Substitutions in a minibinder against a thioredoxin domain-containing protein

The target is a thioredoxin domain-containing protein with the sequence: MRKRFLFTALALFFLATAESFAQALQRHNLVPEINLPQPNGEKLALSSLRGKYVLVDFWASWCMPCKKENKYLKQAYKEFKGKNFVILSVSIDRPKDKDTWQDAIKIEGMVWHNVWDSDGKTAEKYGVTSIPAPFLIDPEGNLLSQGDNLRANDLMKTLKKYIK

The starting design is an 80-residue minibinder: EYTSDDFSAEYAVDFRGEKYVIVLYKNPKTGETLSLFVKVKDGKLIFKYYDPEAGKLKEDPEVSSDDKKLLEAVKELLAQ

This is the structural model for those sequences.
Amino acid sequence: MRKRFLFTALALFFLATAESFAQALQRHNLVPEINLPQPNGEKLALSSLRGKYVLVDFWASWCMPCKKENKYLKQAYKEFKGKNFVILSVSIDRPKDKDTWQDAIKIEGMVWHNVWDSDGKTAEKYGVTSIPAPFLIDPEGNLLSQGDNLRANDLMKTLKKYIK
Amino acid sequence: EYTSDDFSAEYAVDFRGEKYVIVLYKNPKTGETLSLFVKVKDGKLIFKYYDPEAGKLKEDPEVSSDDKKLLEAVKELLAQ
Repeated sequence: MRKRFLFTALALFFLATAESFAQALQRHNLVPEINLPQPNGEKLALSSLRGKYVLVDFWASWCMPCKKENKYLKQAYKEFKGKNFVILSVSIDRPKDKDTWQDAIKIEGMVWHNVWDSDGKTAEKYGVTSIPAPFLIDPEGNLLSQGDNLRANDLMKTLKKYIK
Repeated sequence: EYTSDDFSAEYAVDFRGEKYVIVLYKNPKTGETLSLFVKVKDGKLIFKYYDPEAGKLKEDPEVSSDDKKLLEAVKELLAQ
């Protein structure tokens, strides 16, 4: 085999694999589905929020750091709710704490979408090992940002970067 | 629903046997957005906050409003 033949075949192989890899990365950037009950018992699916920016907020009623973050979530809600943006709070409260969870929504002024991950399986699929755990999802369901970029004062900075 | 620069009347809730409207309030001194439990007494808005040490709602001594559109929005939500 001539070196010239080997380079040509290798370049075509790398181009084909690079294209497939880029397609796979775009498709693998989709976050896991959420389809969980609201306080009224009706399920809300993350896929039903396609077309909107979604801030997913994993929390629990017993979580003091989550309560500290909630003032930033309320600010973001008030500022961005008219700009194709919604918040989806996902509680990992266990079944024994159902009433505490529902009270906390009212007490903390969580006026946006709220759902209940009573068995923790949705949090597990998201790789959540500690809370608060925020994820910013684009209108197509792809992950834009997570973690510290969505905490405290950095929340508003990150939202202003993506949401006009 | 009613939204202004300072207040956003969201929806009615039953909280421990009493009916309130949840109102988001942007505190002009701190920039912090607070959630308040709001009802109408004697034609005026009464703003309450949750005190976790007392385990109950208390009247907020610093938040008040004469905004008639806010009053009407709260009345409408309470009537539902």

All structures and binding effects described here are computed predictions that only experiments could confirm.

Round 1 makes the substitution F15→H on strand 2 of the binder, where F15 rests against target K106 and I107. If F15→H is built into this binder, the target is predicted to find it a far looser partner. No reliable bound arrangement emerges for the variant. Histidine is smaller and more polar than phenylalanine, and probably covers I107 and the hydrocarbon stem of K106 poorly. The starting sequence remains the working design.

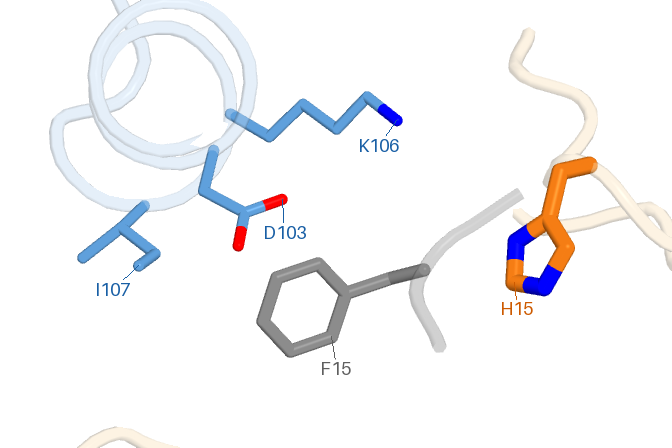
F15→H overlaid on the working design's pose, with the old side chain in gray, the new one in orange and target D103, K106 and I107 in blue. In every panel, a dashed line is a polar contact in that particular model; only those that persist from model to model count as bonds in the text.

In round 2, D5→H alters a binder loop residue that shares a backbone hydrogen bond with target K78. This substitution tends to worsen modelled binding, and D5 stays. The variant cannot be placed on the target with confidence. A backbone bond does not readily explain a side-chain preference, although losing a negative charge near the lysine may matter.

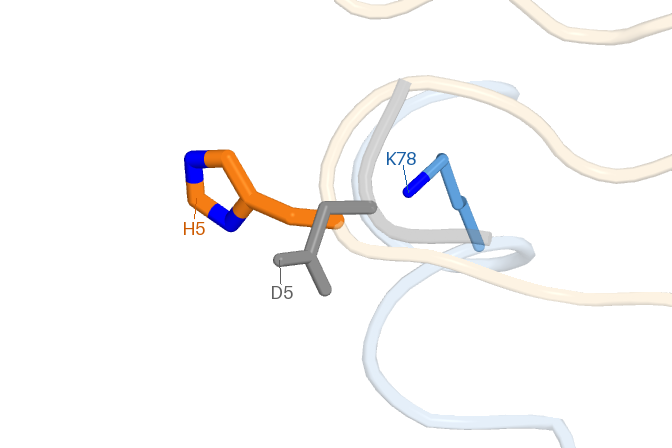
D5→H beside target K78.

Round 3 tests T33→I on strand 4, where the binder's threonine touches target K74. The binder bearing T33→I is expected to hold the target about as well as the working design, and the change is not kept. I33 lies against target K74, Q75 and K78 and forms a backbone hydrogen bond with K74, while binder D5 loses its bond to K78. The gains and the loss may roughly cancel.

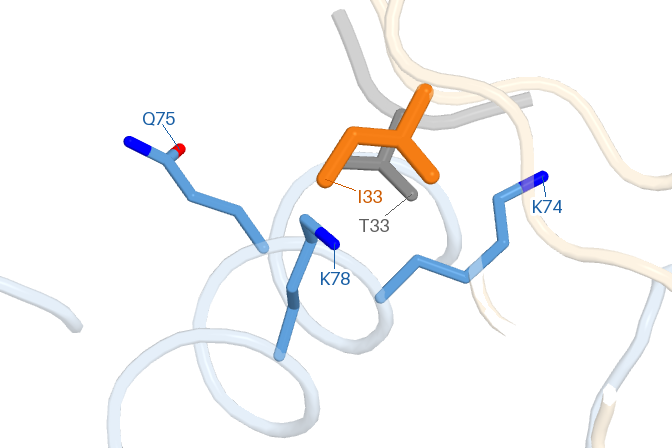
T33→I with target K74, Q75 and K78.

Round 4 replaces the same threonine, still in contact with target K74, through T33→W. The substitution greatly boosts predicted affinity and enters the working design. W33 spans the helical target residues K74, Q75 and K78. Binder T3 and S8 gain hydrogen bonds to K78, and S8 also rests against it, while the bonds from binder S4 and D5 to K78 and from T3 to target K81 disappear. Since isoleucine reaches the same target residues without benefit, the advantage probably comes from how the broad indole ring covers their long side chains.

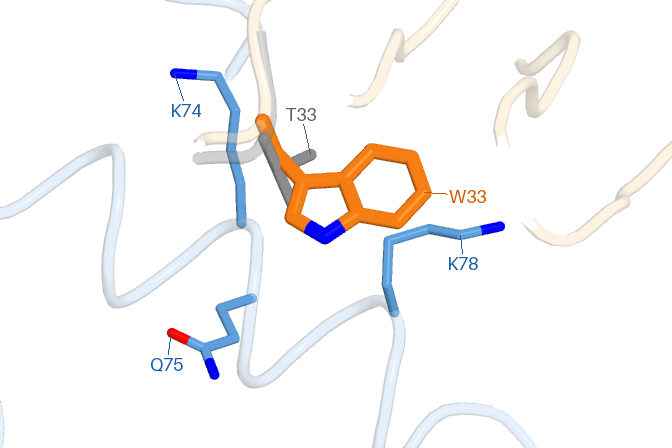
T33→W with target K74, Q75 and K78.

Round 5 introduces P52→Y at a binder loop position that has no lasting contact with the target. Under P52→Y, computed binding is essentially unaffected, so P52 remains. The tyrosine reaches target I107 and forms a hydrogen bond with E108. These additions may only offset the cost of giving up proline's rigidity.

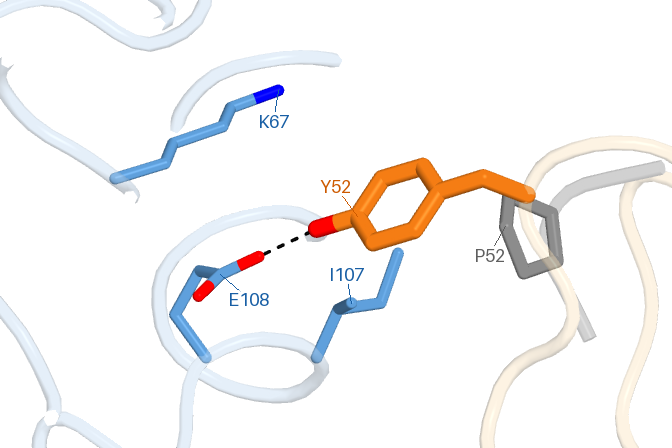
P52→Y with target K67, I107 and E108.

In round 6, W33→Y exchanges the binder ring that covers target K74, Q75 and K78. If this substitution is made, the target is expected to find the binder a looser partner, and W33 is retained. Y33 touches the same residues and adds a hydrogen bond to target E79, but the contacts near the binder's N-terminus largely revert to their starting pattern. The position seems to reward the size and shape of tryptophan more than aromatic character alone.

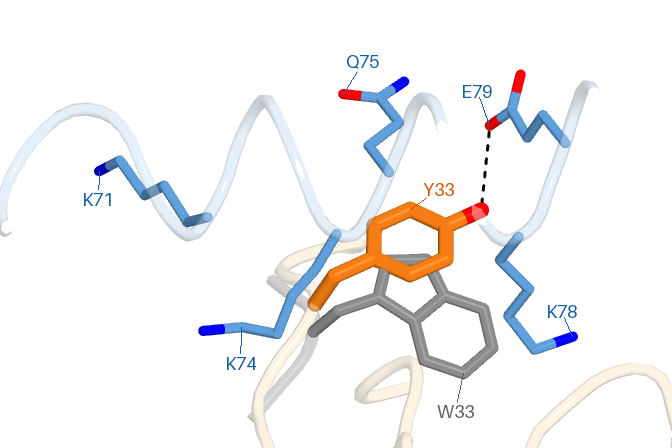
W33→Y with target K71, K74, Q75, K78 and E79.

Round 7 places I22→R on strand 3, where the binder's isoleucine sits against target V111. The substitution sharply worsens predicted binding, and I22 stays. The modelled complex has no dependable geometry. A long, charged side chain is probably hard to accommodate against valine, which offers nothing to replace the water that arginine would shed.

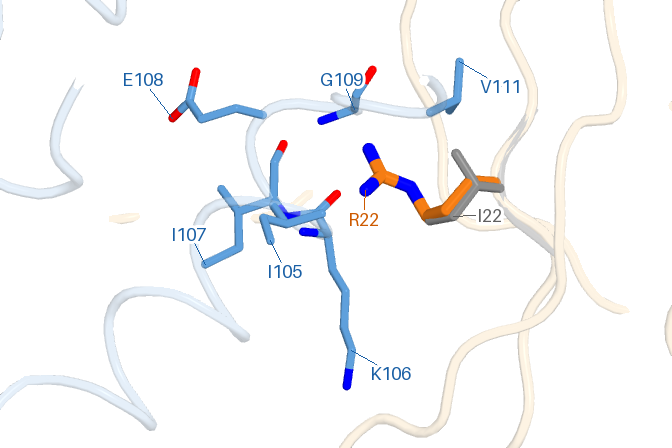
I22→R overlaid on the working design's pose, near target K106, G109 and V111.

Round 8 makes Y11→K on strand 2, at another binder residue that touches target V111. The binder bearing Y11→K is predicted to hold the target better than the working design, and K11 is carried forward with W33. The lysine keeps the V111 contact, presumably through its hydrocarbon stem. Elsewhere, binder E1 gains a salt bridge to target K81 and binder L24 loses contact with V111. These shifts do not clearly explain the improvement, but an aromatic ring appears unnecessary here.

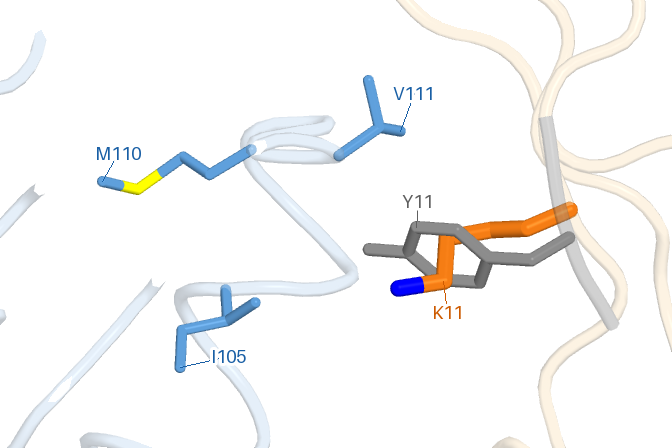
Y11→K with target I105, M110 and V111.

Round 9 tests E10→R on strand 2. Binder E10 forms a salt bridge with target K81 and a hydrogen bond with Y77, and lies against both Y77 and V111. The substitution severely compromises computed affinity and is set aside. No convincing bound structure is obtained. Reversing the charge would remove the salt bridge and put a positive group beside K81, a likely source of repulsion.

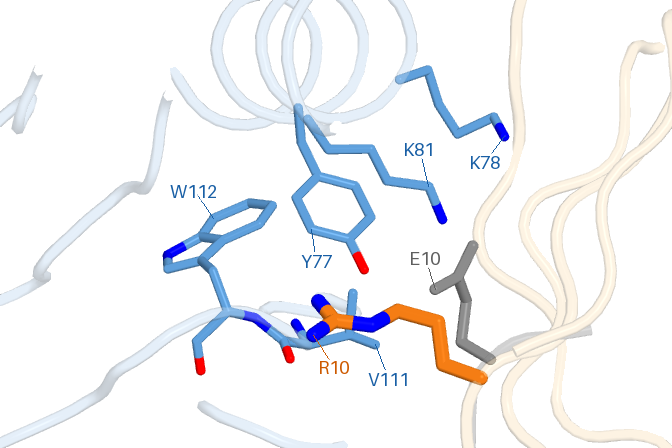
E10→R overlaid on the working design's pose, near target Y77, K81, V111 and W112.

In round 10, E10→V puts a short, nonpolar side chain in place of the same glutamate, the partner of target Y77, K81 and V111. Under E10→V, predicted binding is far worse, and the working design is unchanged. The variant's placement on the target is uncertain. Valine carries no charge, so repulsion alone cannot explain this position's sensitivity, and loss of the carboxylate's bonds is the likelier common cause.

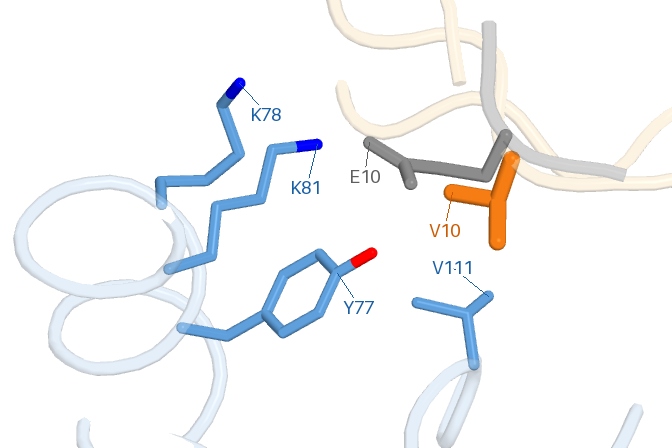
E10→V overlaid on the working design's pose, near target Y77, K81 and V111.

Round 11 tries E10→Y, offering a ring and a hydroxyl where the glutamate meets target Y77, K81 and V111. If E10→Y is introduced, the target is predicted to find the binder a much weaker partner, so E10 remains. Again there is no trustworthy model of the complex. Neither bulk nor a neutral hydrogen-bonding group seems able to stand in for a negative charge that reaches Y77 and K81.

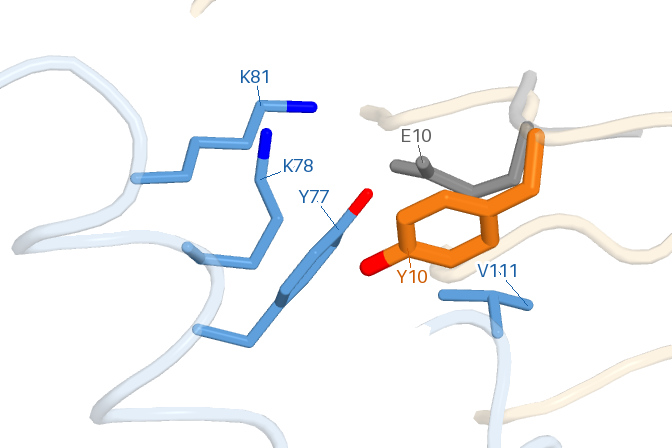
E10→Y overlaid on the working design's pose, near target Y77, K81 and V111.

Round 12 moves to strand 5 with Y50→F, removing the hydroxyl from a binder ring that leans on target I107. This substitution tends to leave modelled binding alone, and Y50 is kept. F50 makes the same contact, which suggests that the ring does the work and the hydroxyl adds little.

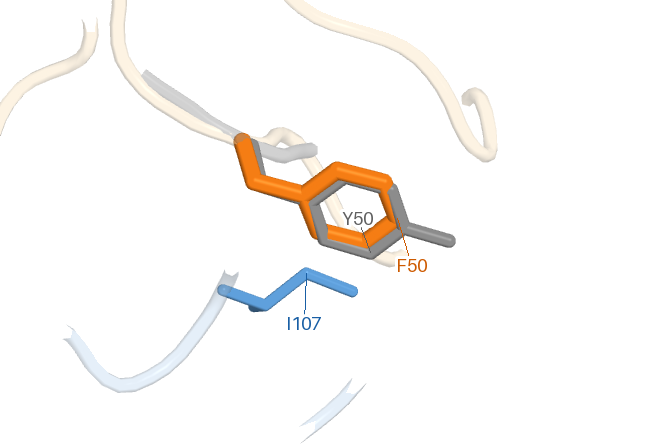
Y50→F beside target I107.

In round 13, Y50→Q replaces that ring against target I107 with a flexible amide. The binder bearing Y50→Q is expected to hold the target far less well than the working design and is dropped. Its binding geometry cannot be assigned reliably. Taken with the tolerance for phenylalanine, this points to a need for a broad nonpolar surface next to I107.

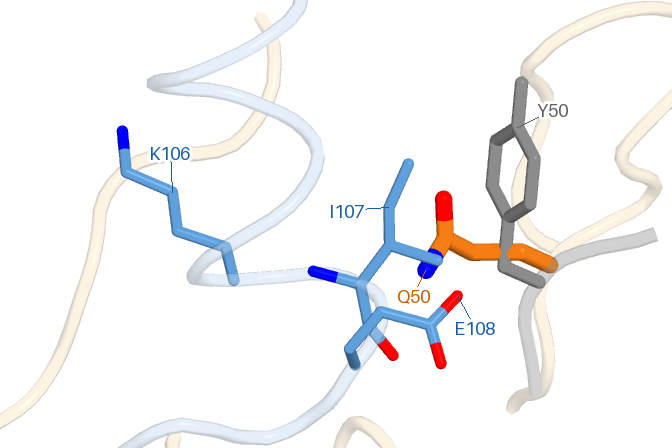
Y50→Q overlaid on the working design's pose, near target K106, I107 and E108.

Round 14 makes F37→Q on strand 4, where the binder's phenylalanine contacts target K106 and I107. The substitution heavily compromises predicted affinity and is not adopted. No well-defined complex results. A polar amide probably disrupts the nonpolar surface that the binder presents to this part of the target.

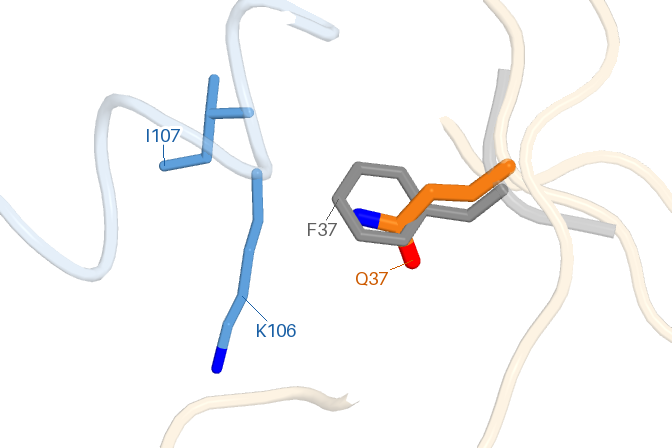
F37→Q overlaid on the working design's pose, near target K106 and I107.

Round 15 tests F37→L, trading the same ring on target K106 and I107 for a smaller nonpolar side chain. Under F37→L, computed binding is better, and L37 joins the working design. The leucine itself only grazes K106. However, binder F15 now reaches target D103 and binder I22 reaches target K106 and G109, while the salt bridge from binder E1 to target K81 is lost. Leucine may preserve the nonpolar character that glutamine lacks while leaving room for its neighbors to settle closer to the target.

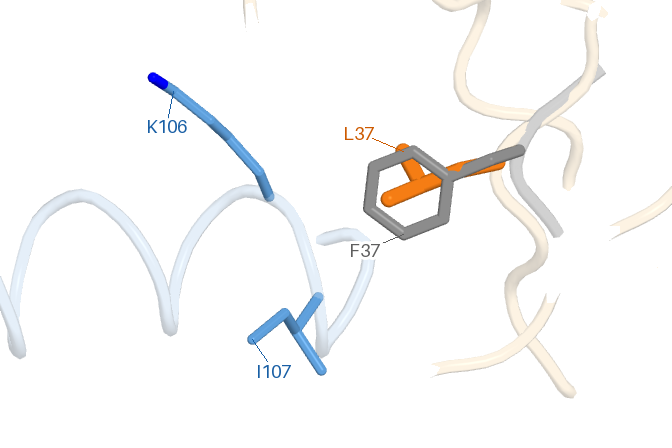
F37→L with target K106 and I107.

The best design overall combines Y11→K, T33→W and F37→L and is predicted to bind far better than the starting design, with a confidently modelled interface. Its sequence is: EYTSDDFSAEKAVDFRGEKYVIVLYKNPKTGEWLSLLVKVKDGKLIFKYYDPEAGKLKEDPEVSSDDKKLLEAVKELLAQ

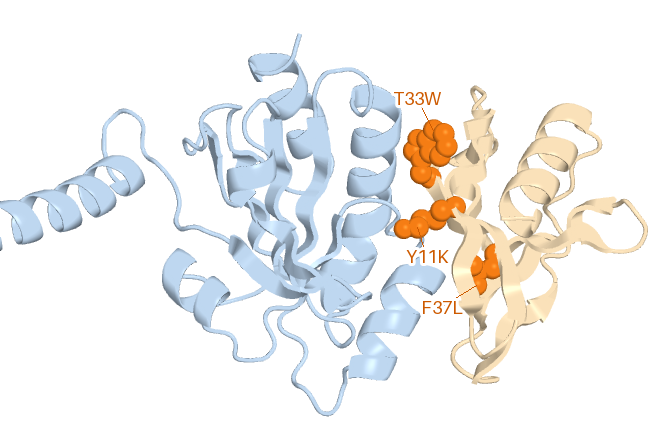
The final complex, with the target in pale blue, the binder in pale orange and the side chains from Y11→K, T33→W and F37→L as orange spheres.

Against this target, the predictions favor a binder whose strands present a largely nonpolar surface together with a well-placed negative charge. That charge is binder E10, which pairs with target K81 and hydrogen-bonds to Y77. A large ring, tryptophan among those tried, suits binder position 33 over target K74, Q75 and K78. Around target K106, I107 and V111, the favored binder residues are phenylalanine at 15, isoleucine at 22 and either tyrosine or phenylalanine at 50. Leucine is preferred to phenylalanine at 37, and lysine to tyrosine at 11. The final model also has salt bridges from binder R16 to target D103 and from binder E32 to target K71, and hydrogen bonds from binder S35 to the target backbone at I107 through G109, although no round tests their importance.

The predictions argue against replacing binder E10, against histidine at position 5, and against polar or charged side chains like those tried at 15, 22, 37 and 50. They also give little reason to pursue added contacts for their own sake, since binder I33 and Y52 each touch more of the target than the residues they replace without improving predicted binding.